Researcher: The surface our nanobody covers on the bacterial Immunity protein 40 is a patch of strands, bordered by loops and helical residues.

The target sequence, possibly one domain of the protein, is: MTKEEYLNKHIYQGLKNLNTGFDAPSIYYFSENDFQVILKRVEEKGIGLTGIEPWQNGEYFDVKCFEDYDKLSTNSRWYWKAFEEFCKLNIRDLQFAASFYIPQENLISI

The starting nanobody is: EVQLVESGGGVVQPGRSLRLSCAASGFTFSSYVMHWVRQAPGKGLEWIGNIYPKGSSYYNPSLKSLVTISRDDSTNTLYLQMNSLRAEDTAIYYCARSKGAFSRDLDYLDYWGKGTLVTVSS

Predicted structure:
């Protein structure tokens, strides 16, 4: 299956996409609460997260990427730590997007 | 109209350093992720790295020790510093942009410059 099909089936399923057209249609944005669910699913599947990009009011806010924390995008400690750092800012209305690494063996599983 | 214009290419001796520039116009430069990509003769495109709004940068691991990307939002200019150049660094160097989350896929780069040729030769 494609990367987009994998994300829709296993990661994004049932969660509200907050992208009303302010970014490319393939990029999904989530509330803080729903992004926690995204990270739990990523960890459960054992795939990687390469970056976390909160946006505010349709504009870029910040980015954290695994290279600043760990050598492996699949190491869940990095993205839980990065997400915690964003949550500690206590900024309501952050909308979270992520970029992913999906190992090939996960994509061949139909 | 969006424009990206690379400059600073040319012939350079092995072991030397070179700084490329990319002049941007027609969009809010400070709101976009900017990228450098290169293509050696007869080869595919190779992503070099990017730089986010506010200055965080990320690199292709194979090139990380050889290159530095910077941006100057006051002059709408993207830079690529390359050090200890070798013949294998001969390529056309492109700047490009993306908006929002990026999975290291070149397909998310929506505008590209025409490129600048760097030839590393003695």
């Amino acid at each position: 299956m494609t990367k987009e099909e994998y994300l829709n089936k296993h990661i994004y399923q049932g969660l509200k996409n907050l992208n009303t057209g302010f970014d490319a249609p393939s990029i999904y944005y989530f509330s803080e609460n729903d992004f926690q669910v995204i990270l739990k699913r990523v960890e459960e599947k054992g795939i990687g997260l390469t970056g976390i990009e909160p946006w505010q009011n349709g504009e870029y806010f910040d980015v954290k990427c695994f290279e600043d924390y760990d050598k492996l995008s699949t190491n869940s400690r990095w993205y839980w730590k990065a997400f915690e750092e964003f949550c500690k800012l206590n900024i309501r209305d952050l909308q979270f997007a992520a970029s992913f690494y999906i190992p090939q063996e996960n994509l061949i599983s139909i | 109209e969006v424009q990206l214009v690379e400059s600073g290419g040319g012939v350079v001796q092995p072991g030397r350093s070179l700084r490329l520039s990319c002049a941007a116009s027609g969009f809010t430069f400070s709101s976009y992720v900017m990228h450098w990509v290169r293509q050696a003769p007869g080869k595919g495109l190779e992503w070099i790295g990017n730089i986010y709004p506010k200055g965080s940068s990320y690199y292709n691991p194979s090139l990380k020790s050889l290159v530095t990307i910077s941006r100057d939002d006051s002059t709408n200019t993207l830079y690529l510093q390359m050090n200890s150049l070798r013949a294998e660094d001969t390529a056309i160097y492109y700047c490009a942009r993306s908006k929002g989350a990026f999975s290291r896929d070149l397909d998310y780069l929506d505008y590209w410059g025409k490129g600048t040729l760097v030839t590393v030769s003695s």

Modeller: Every structure and binding outcome here comes from computation rather than experiment. Numbering runs sequentially along each chain, not by an antibody scheme.

Researcher: The starting design is the current lead. Would Tyr58Lys, in CDR2, bind the target less well?

Modeller: Yes, it is predicted to bind less well. Binder Tyr58 rests against target Cys65 and Asp68 and hydrogen-bonds to Asp68. Lysine could in principle pair with that aspartate, but the variant has no reliable pose, so I can only infer that the ring matters.

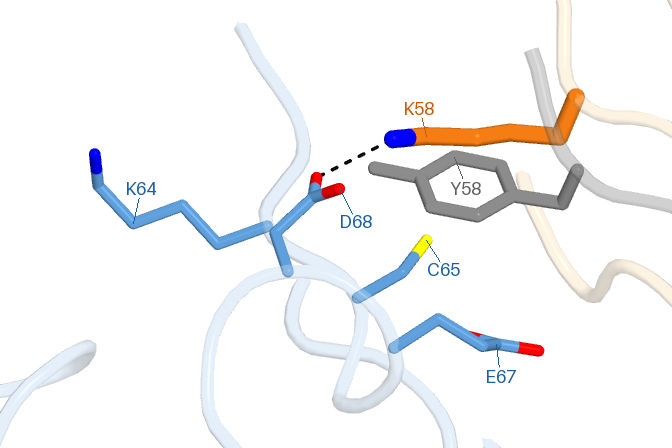
Tyr58Lys, with the old side chain in gray, the new one in orange, and target Lys64, Cys65, Glu67 and Asp68 in blue. In every panel, a dashed line is a polar contact in that particular model; the description keeps to bonds found in a majority of the models.

Researcher: Predict the effect of Tyr58Asp on complex formation.

Modeller: Complex formation is predicted to be strongly disfavoured. The new contacts are uncertain, but aspartate removes the ring and would bring negative charge near target Glu67 and Asp68. Repulsion may explain why it costs more than lysine. Tyr58 stays.

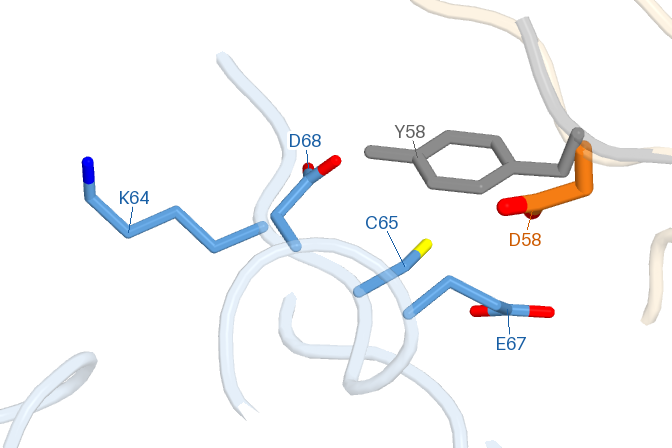
Tyr58Asp laid onto the earlier design's pose, with target Lys64, Cys65, Glu67 and Asp68.

Researcher: True or false: Ser31Lys, in CDR1, binds about as well as the current lead.

Modeller: True, the predictions put them about level. Binder Ser31 has no lasting contact with the target, while lysine forms a salt bridge with target Glu59. Perhaps that pairing only just repays the cost of displacing water and restraining a flexible side chain. The substitution is not carried forward.

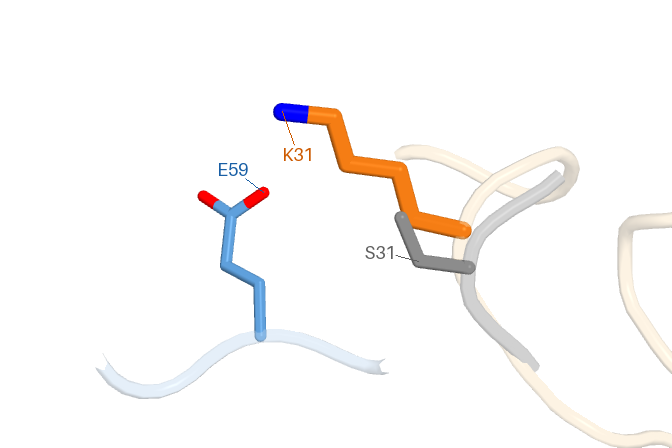
Ser31Lys, shown with target Glu59.

Researcher: How does Tyr52Asp, in CDR2, fare against the current lead?

Modeller: It is predicted to fare worse. Binder Tyr52 hydrogen-bonds to target Glu53 and lies against Glu53, Tyr60 and Val63. The variant cannot be placed with confidence, but aspartate is probably too short to fill that space, and its charge is a poor match for glutamate.

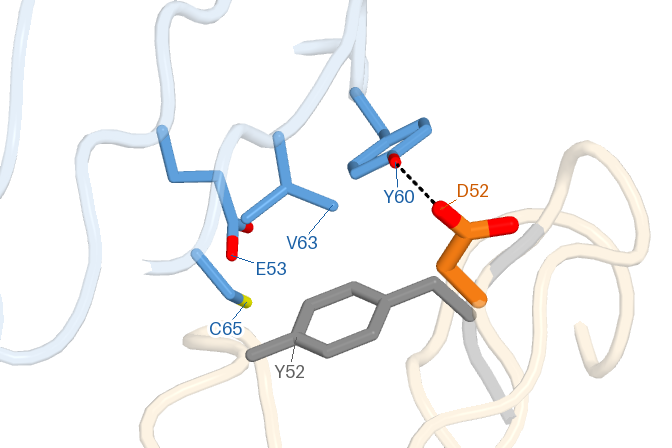
Tyr52Asp, shown with target Glu53, Tyr60, Val63 and Cys65.

Researcher: Assess whether Arg104Phe, in CDR3, damages binding.

Modeller: It does; predicted binding suffers. Binder Arg104 makes a salt bridge with Glu67, in a helical part of the target. No trustworthy pose emerges for the variant, though phenylalanine cannot supply that charge pairing, which is a plausible cause. The starting design remains the current lead.

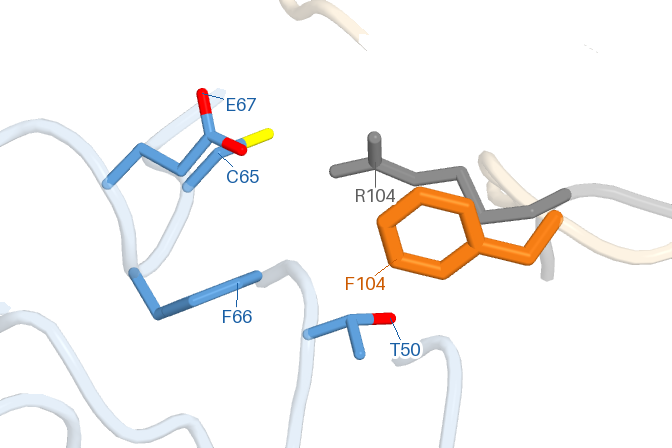
Arg104Phe, shown with target Thr50, Cys65, Phe66 and Glu67.

Researcher: Would Phe102Ala, also in CDR3, bind less well?

Modeller: No, it is predicted to bind better, and it becomes the current lead. Binder Phe102 has a backbone hydrogen bond with target Ser99, whereas alanine only grazes target Ile27. Those contacts do not explain the gain. Possibly a smaller side chain lets the loop settle more easily.

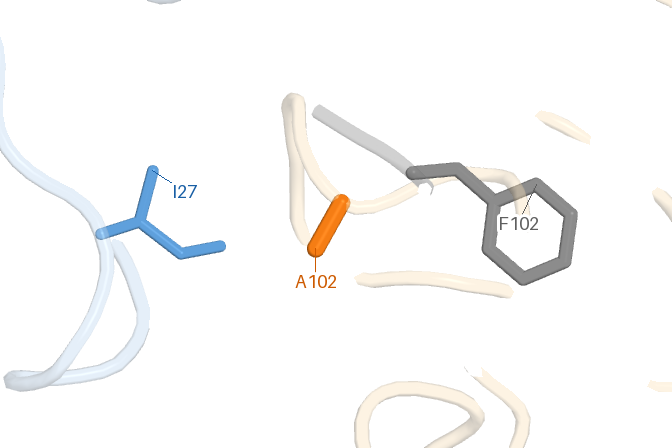
Phe102Ala, shown with target Ile27.

Researcher: Predict how Ser103Gly together with Arg104Phe affects complex formation.

Modeller: It is predicted to be disfavoured, so neither is kept. Binder Ser103's faint contact with target Glu53 and Arg104's salt bridge both go, and neither replacement engages the target steadily. Binder Ala101 also stops packing against Glu53, although binder Lys64 gains a salt bridge with target Glu67. Arg104Phe is unfavourable alone, but glycine's share cannot be separated.

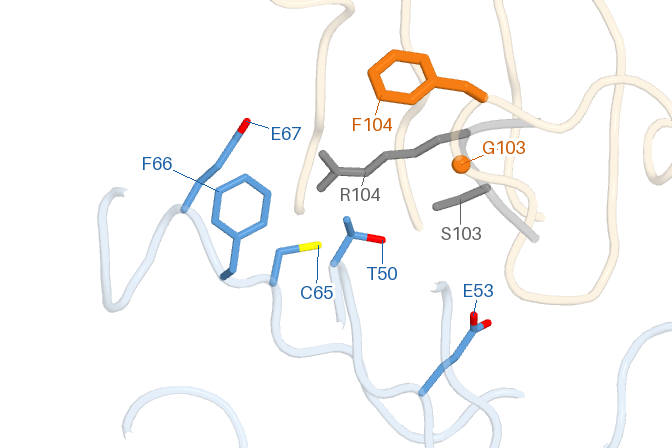
Ser103Gly and Arg104Phe, shown with target Thr50, Glu53, Cys65, Phe66 and Glu67.

Researcher: True or false: Ser56Lys, in CDR2, and the current lead bind about equally.

Modeller: False; the variant is predicted to bind better. Binder Ser56 merely brushes target Val63. Lysine forms a salt bridge with target Asp62, lies along Val63 and hydrogen-bonds to its backbone. Its length and charge seem to suit this target loop, even though binder Ala101 loses its packing against target Glu53. The current lead now carries Lys56 and Ala102.

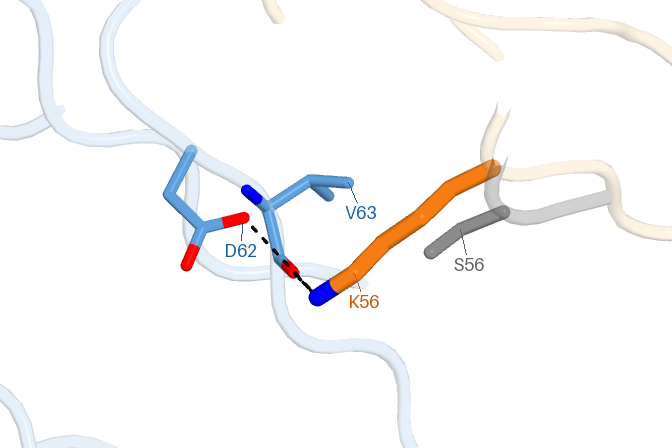
Ser56Lys, shown with target Asp62 and Val63.

Researcher: How does the CDR3 pair Lys99Leu and Ala102Phe fare?

Modeller: It fares worse in the predictions. Binder Lys99 lies against target Asp23 and Trp55, while leucine meets Ala24 instead. The restored Phe102 trades a light touch on target Ile27 for packing against Gly51, Glu53, Val63 and Ser99, plus a backbone hydrogen bond with Glu53. However, binder Ala101 loses its own backbone bond to that glutamate, and binder Lys54 leaves target Tyr60. The ring may gain contacts at its neighbours' expense, but this trial isolates neither substitution.

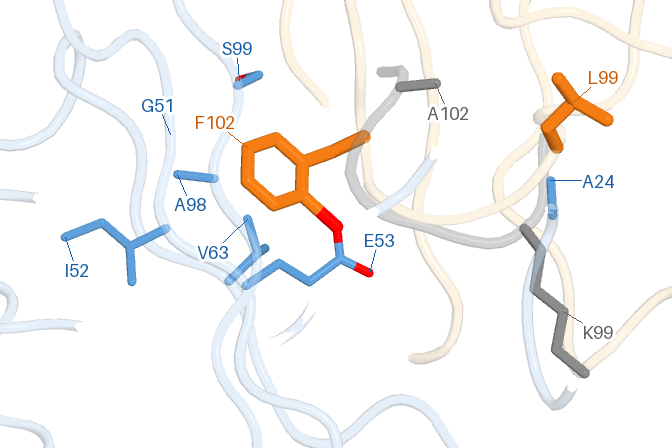
Lys99Leu and Ala102Phe, with the old binder laid onto the new pose and target residues including Ala24, Gly51, Glu53, Val63 and Ser99.

Researcher: Assess whether Lys56Pro damages binding.

Modeller: It does; modelled binding weakens. Proline only skims target Val63, giving up the Asp62 salt bridge and the hydrogen bond to Val63's backbone. Binder Lys54 also loses its packing against target Tyr60. Proline's lack of reach and charge is the likely reason, and Lys56 stays.

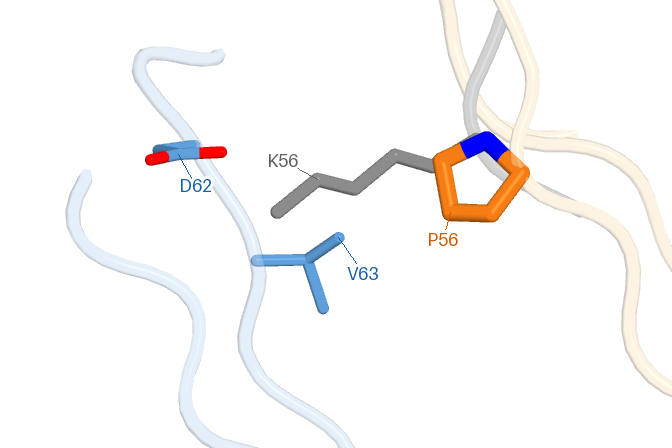
Lys56Pro, shown with target Asp62 and Val63.

Researcher: Would Arg104Leu bind less well than the current lead?

Modeller: Yes, it is expected to bind less well. The salt bridge with target Glu67 disappears and leucine finds no stable contact in return. Binder Tyr58 also stops packing against target Glu67 and Asp68. As with phenylalanine, a nonpolar side chain seems a poor partner for this acidic stretch.

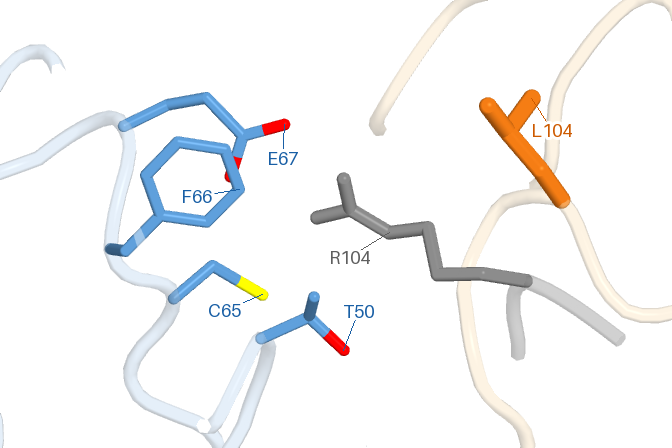
Arg104Leu, shown with target Thr50, Cys65, Phe66 and Glu67.

Researcher: Predict the effect of Lys99Phe with Arg104Met on complex formation.

Modeller: It is predicted to be strongly disfavoured. Binder Phe99 meets target Ala24 in place of Asp23 and Trp55. Met104 sits against target Phe66 and Glu67 but cannot form arginine's salt bridge. Elsewhere, binder Tyr52 loses its hydrogen bond to target Glu53, and binder Lys56 its bridge to target Asp62. Packing apparently fails to replace these polar links, though the loss belongs to the pair.

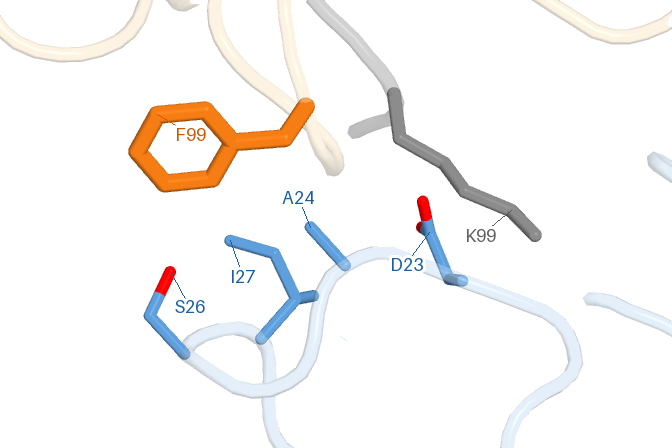
Lys99Phe, with the old binder laid onto the new pose and target Asp23, Ala24, Ser26 and Ile27.

Researcher: True or false: Lys56Ile with Tyr59Arg, both in CDR2, binds about as well as the current lead.

Modeller: False; it is predicted to bind far worse. Binder Ile56 still rests on target Val63, but lysine's salt bridge and hydrogen bond are gone. Binder Tyr59 lightly touches target Glu67, while arginine holds no consistent contact. This fits a preference for charge at position 56, although either substitution could contribute.

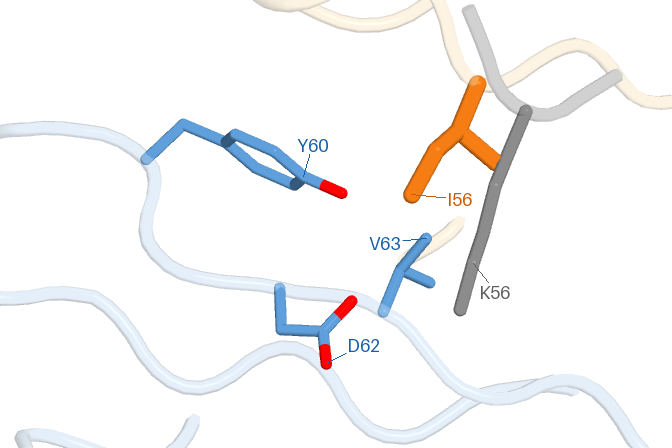
Lys56Ile, shown with target Tyr60, Asp62 and Val63.

Researcher: How does Pro53Asn, in CDR2, compare with the current lead?

Modeller: It is predicted to fare far worse. Both residues lie against target Tyr60. Binder Tyr58 loses packing against target Glu67 while binder Ala101 gains it against target Glu53, which hardly explains so large a drop. Proline restricts the backbone, so it may hold CDR2 in a useful shape.

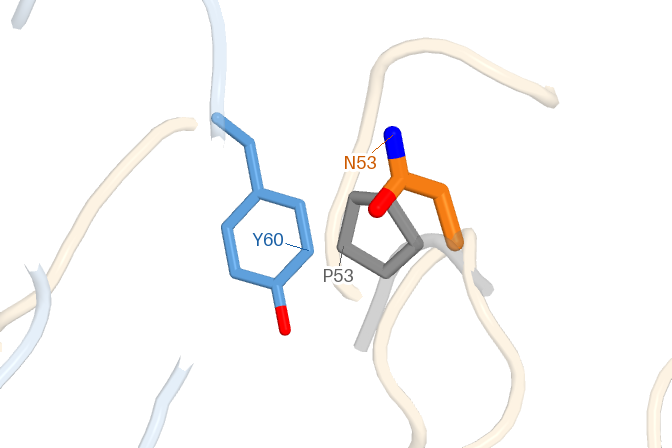
Pro53Asn, shown with target Tyr60.

Researcher: Assess whether Pro53Glu combined with Asp105Glu, in CDR3, damages binding.

Modeller: It does; predicted binding suffers greatly. Binder position 53 still meets target Tyr60, and Glu105 keeps aspartate's salt bridge with target Lys3 while adding packing there. Binder Ala101 exchanges its backbone hydrogen bond with target Glu53 for packing. Losing proline is a reasonable suspect, given Pro53Asn, but the two effects are not separated. The current lead is unchanged.

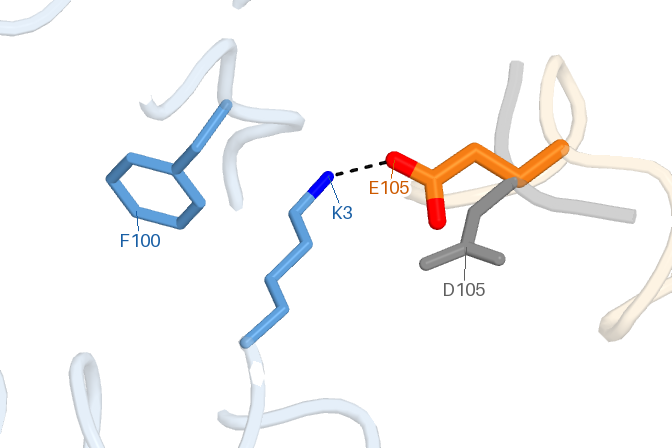
Asp105Glu, shown with target Lys3 and Phe100.

Researcher: Would Ser103Gln with Arg104His bind less well?

Modeller: No, it is predicted to bind better, and both are carried forward. Binder Ser103 scarcely reaches target Glu53 and Ser99, whereas Gln103 fits against Thr50, Gly51 and Cys65 and has backbone hydrogen bonds with Thr50 and Ser99. His104 replaces the salt bridge to target Glu67 with a hydrogen bond and nestles against Thr50 and Phe66.

Elsewhere, binder Tyr58 gains packing against target Val63, binder Ala101 against target Ile27, and binder Gly100 gains a backbone hydrogen bond with target Tyr29. Histidine may suit the site by combining packing with a polar link, but the credit goes to the pair.

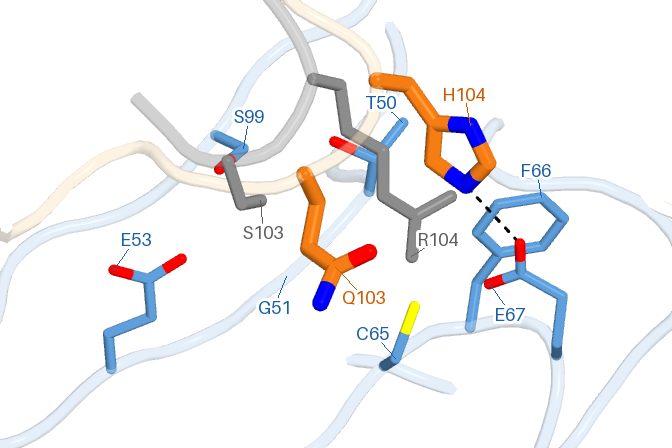
Ser103Gln and Arg104His, shown with target Thr50, Gly51, Glu53, Cys65, Phe66, Glu67 and Ser99.

Researcher: Which design ranks best overall?

Modeller: The one carrying Ser56Lys, Phe102Ala, Ser103Gln and Arg104His. It is predicted to bind far better than the start, with moderate confidence in its modelled interface.

Its sequence is: EVQLVESGGGVVQPGRSLRLSCAASGFTFSSYVMHWVRQAPGKGLEWIGNIYPKGKSYYNPSLKSLVTISRDDSTNTLYLQMNSLRAEDTAIYYCARSKGAAQHDLDYLDYWGKGTLVTVSS

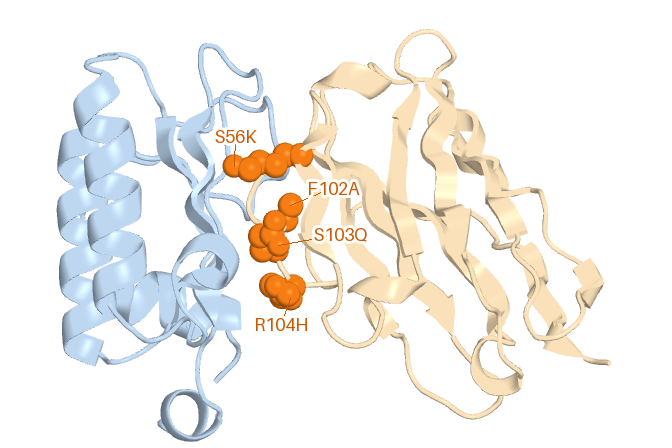
The whole final complex, with the target in pale blue, the binder in pale orange and the side chains that differ from the start as orange spheres.

Researcher: What does this target want from a binder?

Modeller: In CDR2, the predictions favour tyrosines at 52 and 58, which combine packing with hydrogen bonds to target Glu53 and Asp68. They also favour proline at 53, and a long, positive side chain at 56 that reaches target Asp62.

In CDR3, they favour a small residue at 102, within a stretch from 100 to 103 that engages the target through backbone hydrogen bonds. Gln103 with His104 is the preferred pairing, and position 104 appears to need a polar link to target Glu67. Binder Lys99 against target Trp55 and binder Asp105 against target Lys3 are retained, though neither is varied alone.

The predictions argue against aspartate at 52 or 58, lysine at 58, replacing Pro53, and purely nonpolar side chains at 56 or 104. An added salt bridge is not enough in itself, as lysine at 31 leaves predicted binding about where it was.